How do you grip a protein surface where greasy side chains lie among charged and polar ones? That is the problem posed by this largely helical site on a PH domain-containing protein from Nitrobacteraceae. A binder meets methionine, isoleucine and tryptophan here, but also histidines, acids and an arginine, all of which give up favorable contacts with water when covered.

Here is the target: MSWDKPFREPIELPDGNTLVSLRDAGAYITQLSPSEHDAKEWQTAMHCLIEAADYGGPVSFARLGVAQALHRHQEKVFDPTRKRSRWRKPGLS

And here is our starting binder, a nanobody: QLQLVESGGGLVQAGGSMRLSCAASRNIRRYWMGWHRQAPGKQRELVAKIFREFTAYADSVKGRFTISRDNTKNTVYLQMNSLKVEDTAVYYCAARRLGSSDYYWGQGTQVTVSS

The predicted pose of the binder on its target:
Amino acid sequence: MSWDKPFREPIELPDGNTLVSLRDAGAYITQLSPSEHDAKEWQTAMHCLIEAADYGGPVSFARLGVAQALHRHQEKVFDPTRKRSRWRKPGLS
Amino acid sequence: QLQLVESGGGLVQAGGSMRLSCAASRNIRRYWMGWHRQAPGKQRELVAKIFREFTAYADSVKGRFTISRDNTKNTVYLQMNSLKVEDTAVYYCAARRLGSSDYYWGQGTQVTVSS
Repeated sequence: MSWDKPFREPIELPDGNTLVSLRDAGAYITQLSPSEHDAKEWQTAMHCLIEAADYGGPVSFARLGVAQALHRHQEKVFDPTRKRSRWRKPGLS
Repeated sequence: QLQLVESGGGLVQAGGSMRLSCAASRNIRRYWMGWHRQAPGKQRELVAKIFREFTAYADSVKGRFTISRDNTKNTVYLQMNSLKVEDTAVYYCAARRLGSSDYYWGQGTQVTVSS
């Protein structure tokens, strides 16, 4: 019942599907591969979902936690030896 | 420390059913609970996991196995239907607290499916 609370705005997944409710997000996290699911961002997201669903915590914190976990491999994870050098072509030698 | 005790294993004919139980020594509300199995000569593999009302299954058991839990008894169940010889393995209950990387394991229970 409390897991049926909707996010203020649906969360868009990379494949174009959306997460509308706390339940949708909990189910999504549960389906992740073990290595992804164990990442601290996803564990934090689940914690925030539980707080919102069970303990009256802010749904907005849960939304933020899920959104940050979805983007955990993007700009905040820099590897200058890989991504930037691909732009200049393999002939960087 | 969280202690896990499995029960319910044994011998069953192919096509049959069996239910495994995993009793936890404390409240499991904040734990990912799961069942893993290890067949002879193979790596241990995740079979099913549950957190709150959320469940996930390995493709090899979808539609045949159901994981569930009873929070008042701190117990997790694995209902195994339409059993196949390939399901023969030692089944282990596993738990991991949310926010931790540490796993707790039971001693395992043997499930043998005869043709």

None of these binders has been made or assayed, so every structure and binding effect is a prediction. Residues are numbered sequentially along each chain, without an antibody numbering scheme. We compare each candidate with the parent sequence, meaning the best design up to that point.

## Candidate 1: W32N

We begin in the binder's CDR1 loop, where Trp32 rests against the target's Thr30, His37 and Met46 and hydrogen-bonds to that histidine. Changing it to asparagine is predicted to weaken binding. No reliable pose emerges, so we can only infer that a small amide cannot cover the surface the indole ring does.

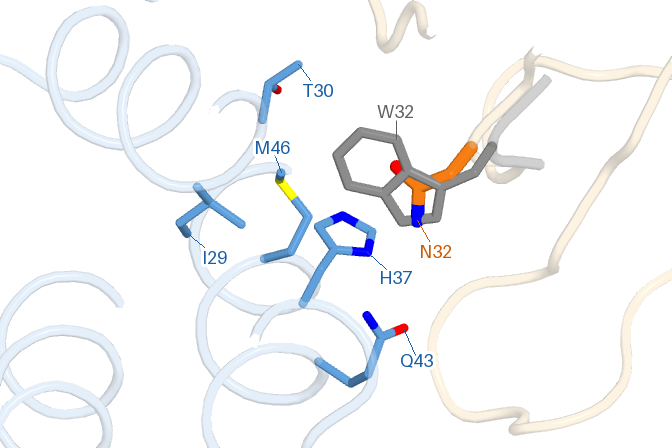
W32N near target Thr30, His37 and Met46, with the old side chain in gray, the new one in orange and target residues in blue. Throughout, dashed lines are the polar contacts of just the one model drawn; the text goes by what most predictions agree on, which may be fewer bonds.

## Candidate 2: F54L

In CDR2, the binder's Phe54 nestles among target Trp3, Arg23, Gly26, Ala27 and Thr30. With leucine there, predicted binding is much weaker, and the binder cannot be placed with confidence. Glycine and alanine leave a shallow hollow on a helix, which a flat ring probably fills better than a branched chain.

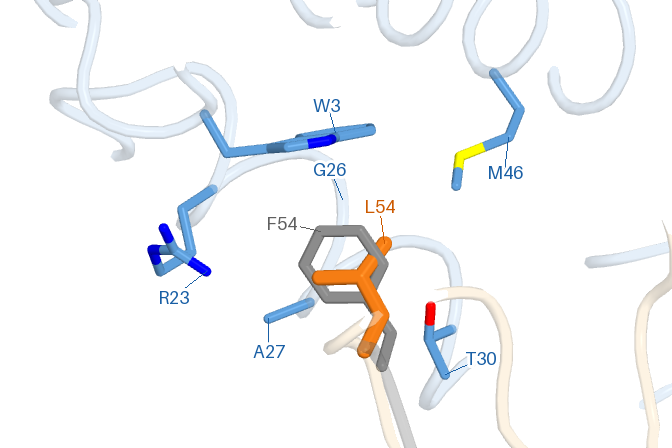
F54L among target Trp3, Arg23, Gly26, Ala27 and Thr30.

## Candidate 3: T55I

Next door, binder Thr55 makes a backbone hydrogen bond to target Gln31. Isoleucine leaves predicted binding essentially unchanged. The bond survives, as a backbone interaction can, while packing elsewhere shifts: binder Leu98, for instance, trades target Met46 for Ile50. Gains and losses seem to cancel, and we keep the parent sequence.

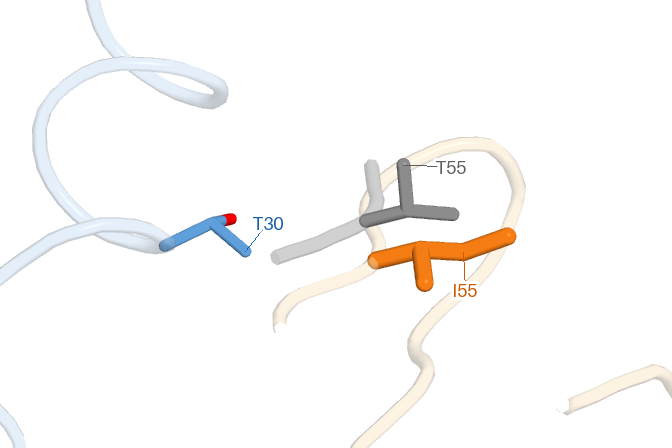
T55I beside target Thr30.

## Candidate 4: W32D

Now aspartate replaces binder Trp32, the ring lying across target Thr30, His37 and Met46. The mutation is expected to hurt, and it yields no dependable pose. You might imagine an acid pairing with the histidine, but any such attraction apparently fails to repay the loss of the ring.

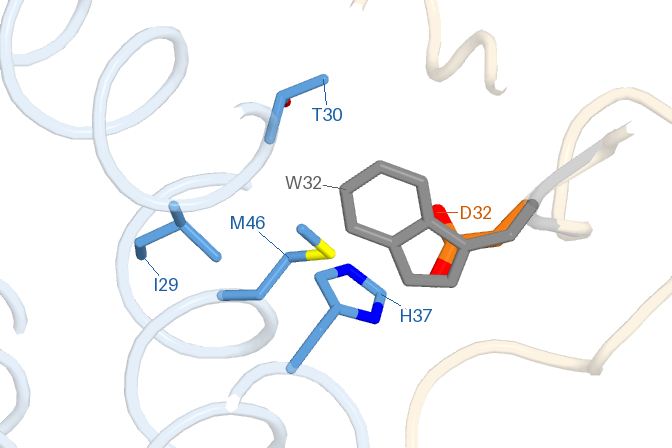
W32D with target Ile29, Thr30, His37 and Met46.

## Candidate 5: L98K

Over in CDR3, binder Leu98 leans on target Met46. The lysine variant is predicted to bind far more weakly. Its contacts are uncertain, but a likely explanation is that a charged amine is costly to pull out of water and set against methionine.

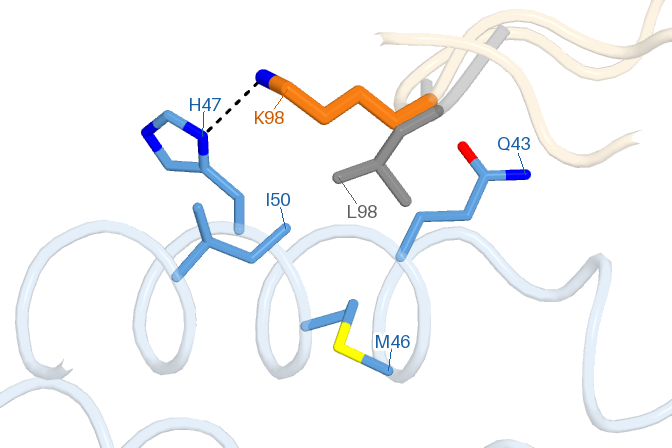
L98K facing target Gln43, Met46, His47 and Ile50.

## Candidate 6: F54I

What about isoleucine for binder Phe54, between target Trp3 and the helix running from Arg23 to Thr30? Predicted binding is sharply reduced, with no convincing docked arrangement. Isoleucine and leucine are both hydrophobic, so this hollow seems to ask for the size and flatness of a ring as well.

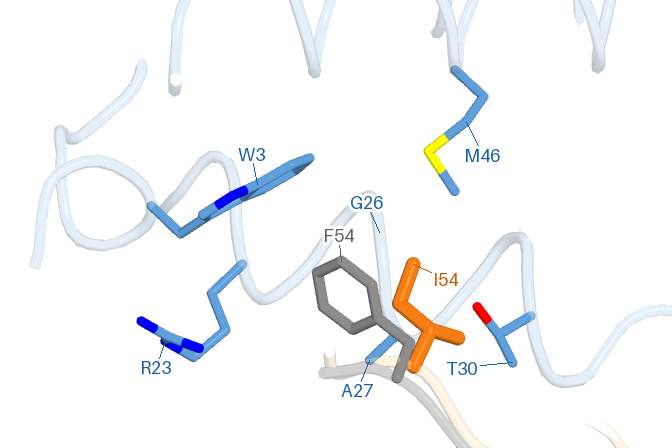
F54I laid onto the parent sequence's pose, near target Trp3, Arg23, Gly26, Ala27 and Thr30.

## Candidate 7: W32Q

Glutamine offers a longer amide in place of binder Trp32, against target Thr30, His37 and Met46. It is predicted to weaken binding greatly, and the pose is unresolved. Lost ring packing is again the probable cause, though that does not explain why glutamine fares worse than asparagine.

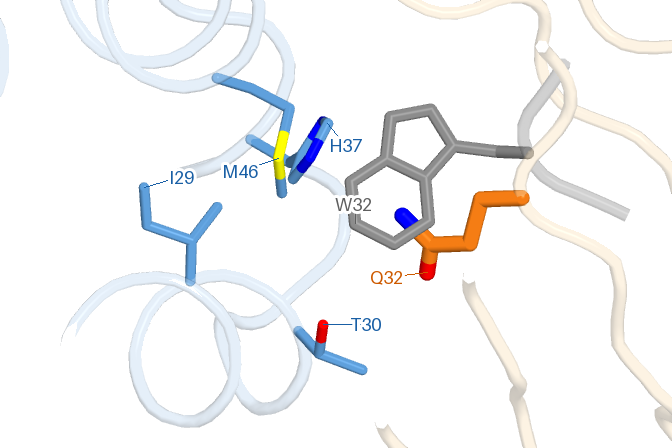
W32Q alongside target Ile29, Thr30, His37 and Met46.

## Candidate 8: R30K

The binder's Arg30, in CDR1, only grazes target His47, Glu51 and Tyr55. With lysine, predicted binding is about the same. The new side chain just brushes Tyr55, suggesting that neither positive residue contributes much here. The starting design remains the parent sequence.

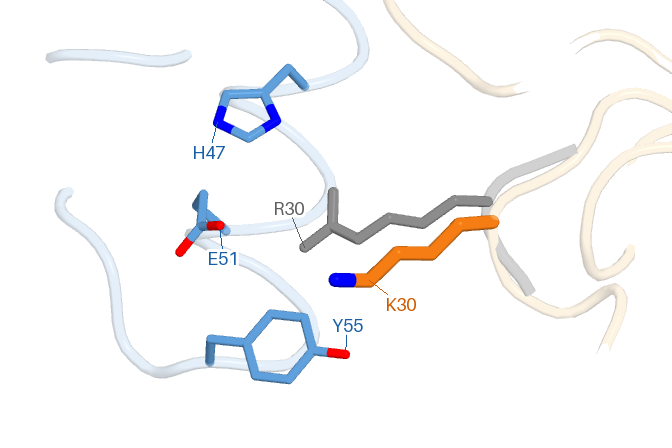
R30K near target His47, Glu51 and Tyr55.

## Candidate 9: R30Y

Take the same binder arginine, at the fringe of target His47, Glu51 and Tyr55, and make it tyrosine. Predicted binding is stronger. Tyr30 both lies against target Tyr55 and hydrogen-bonds to it, plausibly because a phenol offers a broad face and a polar tip together. Elsewhere, binder Ala56 meets target Gln31, and binder Tyr103 gains a hydrogen bond to target Asp38. We carry R30Y forward.

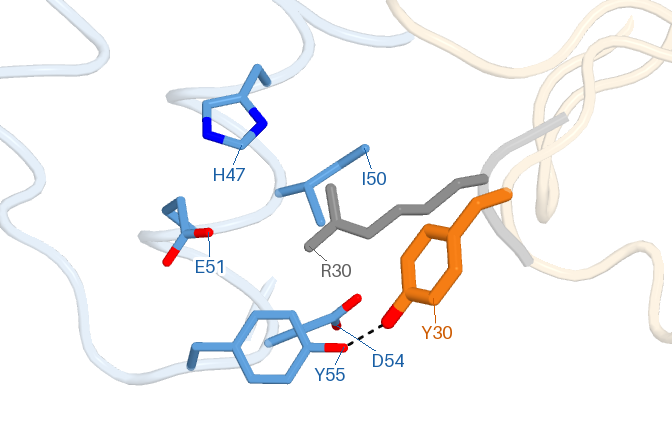
R30Y with target His47, Ile50, Glu51, Asp54 and Tyr55.

## Candidate 10: T55I

On this new parent sequence, isoleucine again replaces binder Thr55, whose backbone bonds to target Gln31. This time predicted binding is reduced. That bond persists and some new packing appears, but binder Arg29 loses a salt bridge to target Asp54, and binder Lys49 and Ala56 lose contacts with target Leu32 and Gln31, respectively. The cost looks indirect, and it reminds us that a mutation's effect can depend on its background.

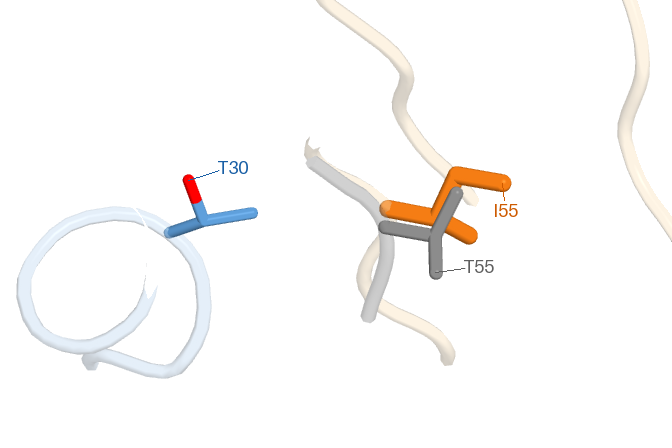
T55I next to target Thr30.

## Candidate 11: K49M

The binder's Lys49, in CDR2, hydrogen-bonds to the target backbone at Thr30 and Leu32. Methionine is expected to hurt badly, and no trustworthy pose is found. It has similar reach but no amine, so it presumably leaves the carbonyls near the end of that helix without a partner.

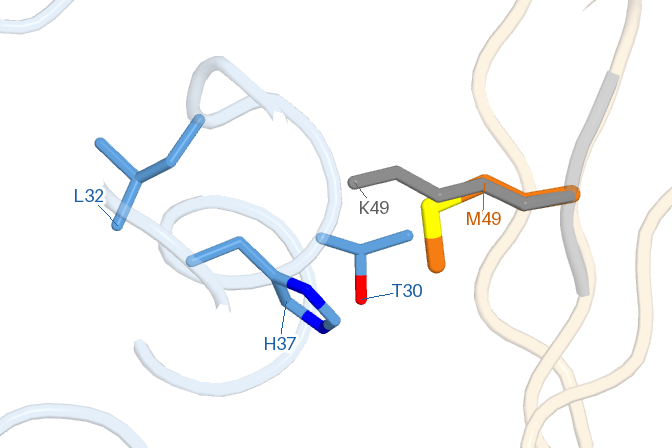
K49M superimposed on the parent sequence's pose, with target Thr30, Leu32 and His37.

## Candidate 12: F51E

Also in CDR2, binder Phe51 covers target Met46 and Ile50. Substituting glutamate makes predicted binding far weaker. We have no secure pose to inspect, but pressing a carboxylate onto this nonpolar patch would strip away its water and offer little in return.

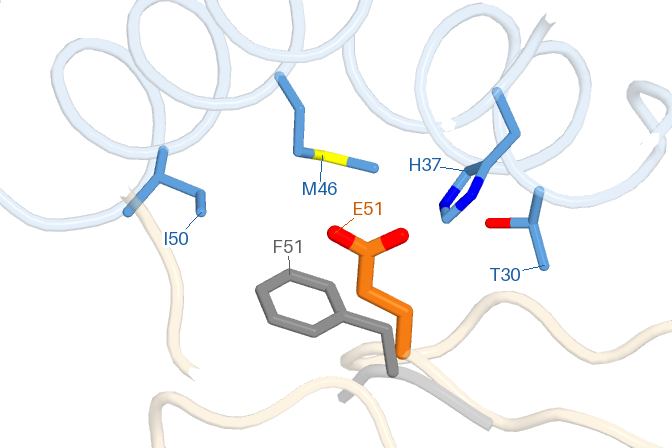
F51E laid onto the parent sequence's pose, near target Thr30, His37, Met46 and Ile50.

## Candidate 13: R96Y

In CDR3, binder Arg96 forms a salt bridge with target Asp38. Tyrosine here is predicted to weaken binding severely, leaving the binder's placement uncertain. The simplest reading is that the aspartate needs a positive partner, which a neutral phenol cannot supply.

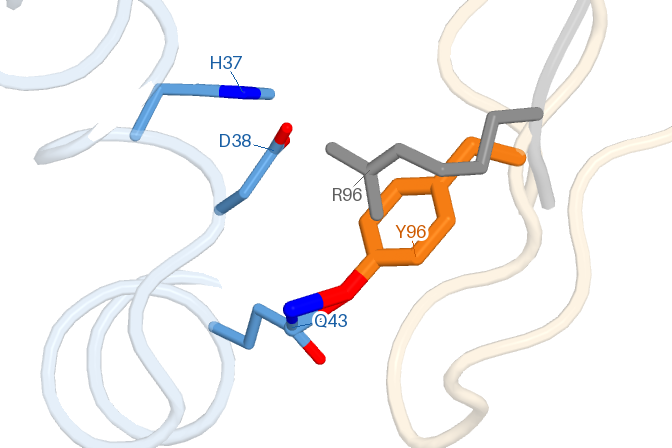
R96Y beside target His37, Asp38 and Gln43.

## Candidate 14: Y103F

Target Asp38 also accepts a hydrogen bond from the binder's Tyr103, in CDR3. Phenylalanine removes just the hydroxyl, and this candidate is predicted to bind more weakly. Phe103 makes no lasting contact with the target, suggesting that the hydroxyl is the useful part. Tyrosine stays.

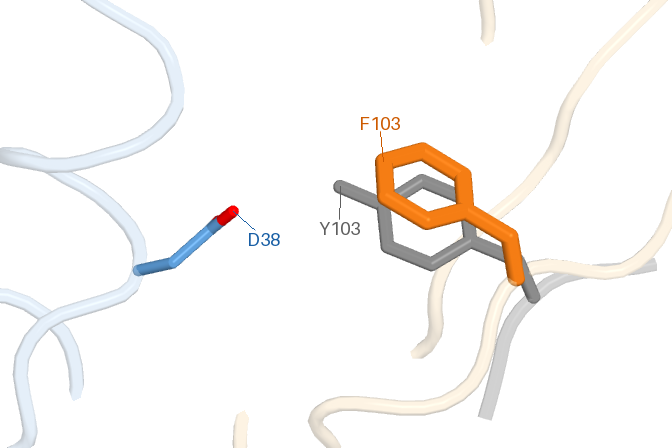
Y103F and target Asp38.

## Candidate 15: W32T

We return to binder Trp32, still against target Thr30, His37 and Met46, and put in threonine. Predicted binding is greatly reduced, with no well-defined pose. Like asparagine, aspartate and glutamine, threonine is smaller and more polar than tryptophan, which points again to the value of broad packing here.

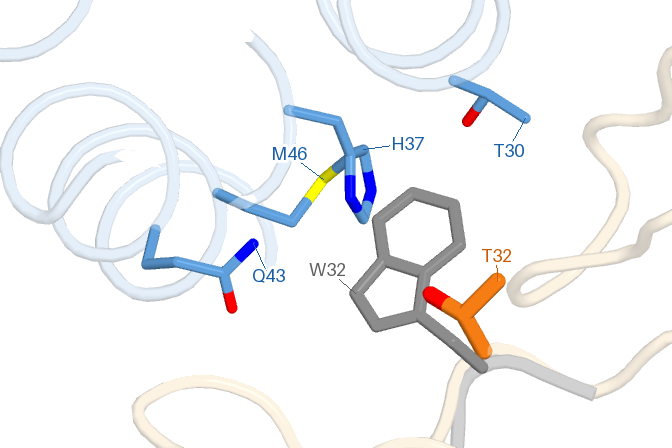
W32T among target Thr30, His37, Gln43 and Met46.

## Candidate 16: R29S

In CDR1, binder Arg29 makes a salt bridge to target Asp54. Shortening it to serine is predicted to strengthen binding. Ser29 has no steady target contact, and binder Tyr30 lets go of target Tyr55. Meanwhile, binder Lys49 gains a hydrogen bond to target His37, and binder Arg52 settles against target Ile50.

These contacts do not fully explain the gain. Perhaps Arg29 is redundant, since Arg52 can also pair with Asp54. R29S joins R30Y in the parent sequence.

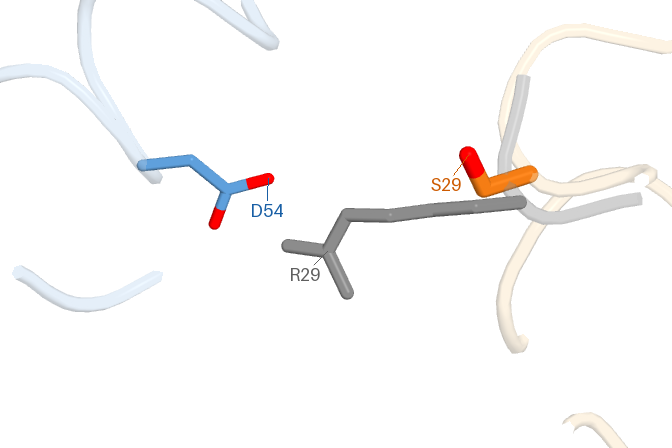
R29S and target Asp54.

## Candidate 17: F51I

Isoleucine now replaces binder Phe51, over target Met46 and Ile50. This candidate is predicted to bind more tightly. Ile51 keeps both partners, while binder Ser29 hydrogen-bonds to target Tyr55, and binder Tyr30 rests on target His47 and hydrogen-bonds to target Glu51. Some contacts with target Ile29, Leu32 and Pro34 drop away.

Set beside the glutamate result, this suggests that the position needs a nonpolar side chain, and that a more compact one may let CDR1 settle closer. The parent sequence becomes R29S/R30Y/F51I.

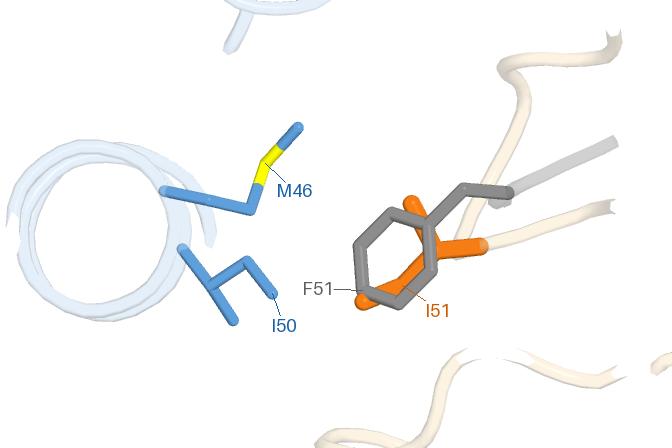
F51I against target Met46 and Ile50.

## Candidate 18: L98R

Binder Leu98 now lies against target Gln43, Met46 and His47. With arginine in its place, predicted binding is much weaker. Arg98 reaches target Ile50 and forms a salt bridge with target Glu51, but the leucine's contacts are gone. Binder Ser29 also loses its bond to target Tyr55, and binder Tyr30 comes away from target His47 and Ile50. As with lysine, a charge seems a poor exchange for nonpolar packing, so leucine stays.

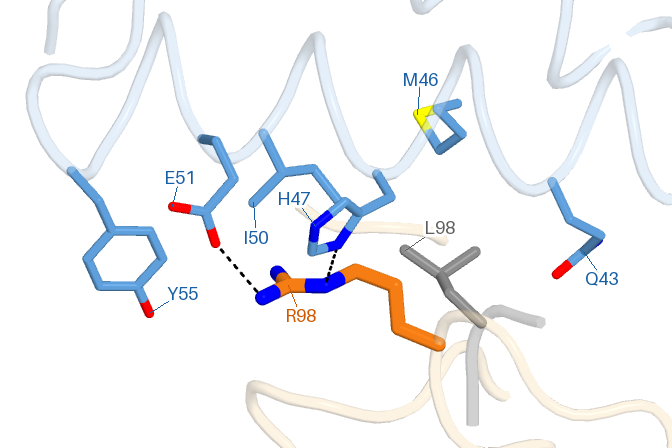
L98R with target Gln43, Met46, His47, Ile50, Glu51 and Tyr55.

## What this target asks of a binder

The best design overall is R29S/R30Y/F51I. It is predicted to bind far more tightly than the starting nanobody, and its interface is modelled with confidence.

Here is its sequence: QLQLVESGGGLVQAGGSMRLSCAASRNISYYWMGWHRQAPGKQRELVAKIIREFTAYADSVKGRFTISRDNTKNTVYLQMNSLKVEDTAVYYCAARRLGSSDYYWGQGTQVTVSS

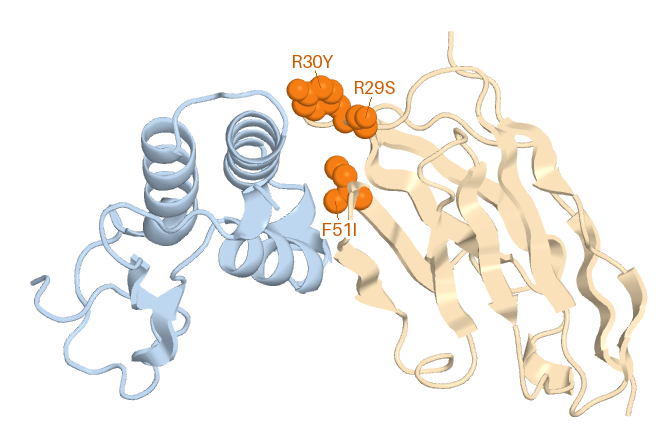
The whole final complex, with the target in pale blue, the binder in pale orange and the side chains changed by R29S/R30Y/F51I as orange spheres.

The predictions favor a nonpolar core with particular shapes. The binder keeps the broad ring of Trp32 over target Thr30, His37 and Met46, and the flat ring of Phe54 over target Gly26 and Ala27. Around target Met46, they favor the binder's aliphatic Ile51 and Leu98.

Around that core, they favor well-placed polar groups: binder Lys49 for the target backbone and His37, and binder Arg96 for target Asp38. Tyrosine is preferred to phenylalanine at binder position 103, although its hydrogen bond is not a steady feature of the final model. Binder Arg52 and Glu53 pair with target Asp54 and Arg23, respectively, but no mutation tests them. At the edge near target His47, Glu51 and Tyr55, the binder's small Ser29 and aromatic Tyr30 are preferred to arginines.

The changes to avoid, on these predictions, are smaller polar residues at binder position 32, branched chains at 54, charges at 51 or 98, and loss of the positive groups at 49 and 96. Isoleucine at 55 is neutral at best. And judge a salt bridge together with its surroundings: here, one mutation that removes a bridge is expected to help, while another that creates one is expected to hurt badly.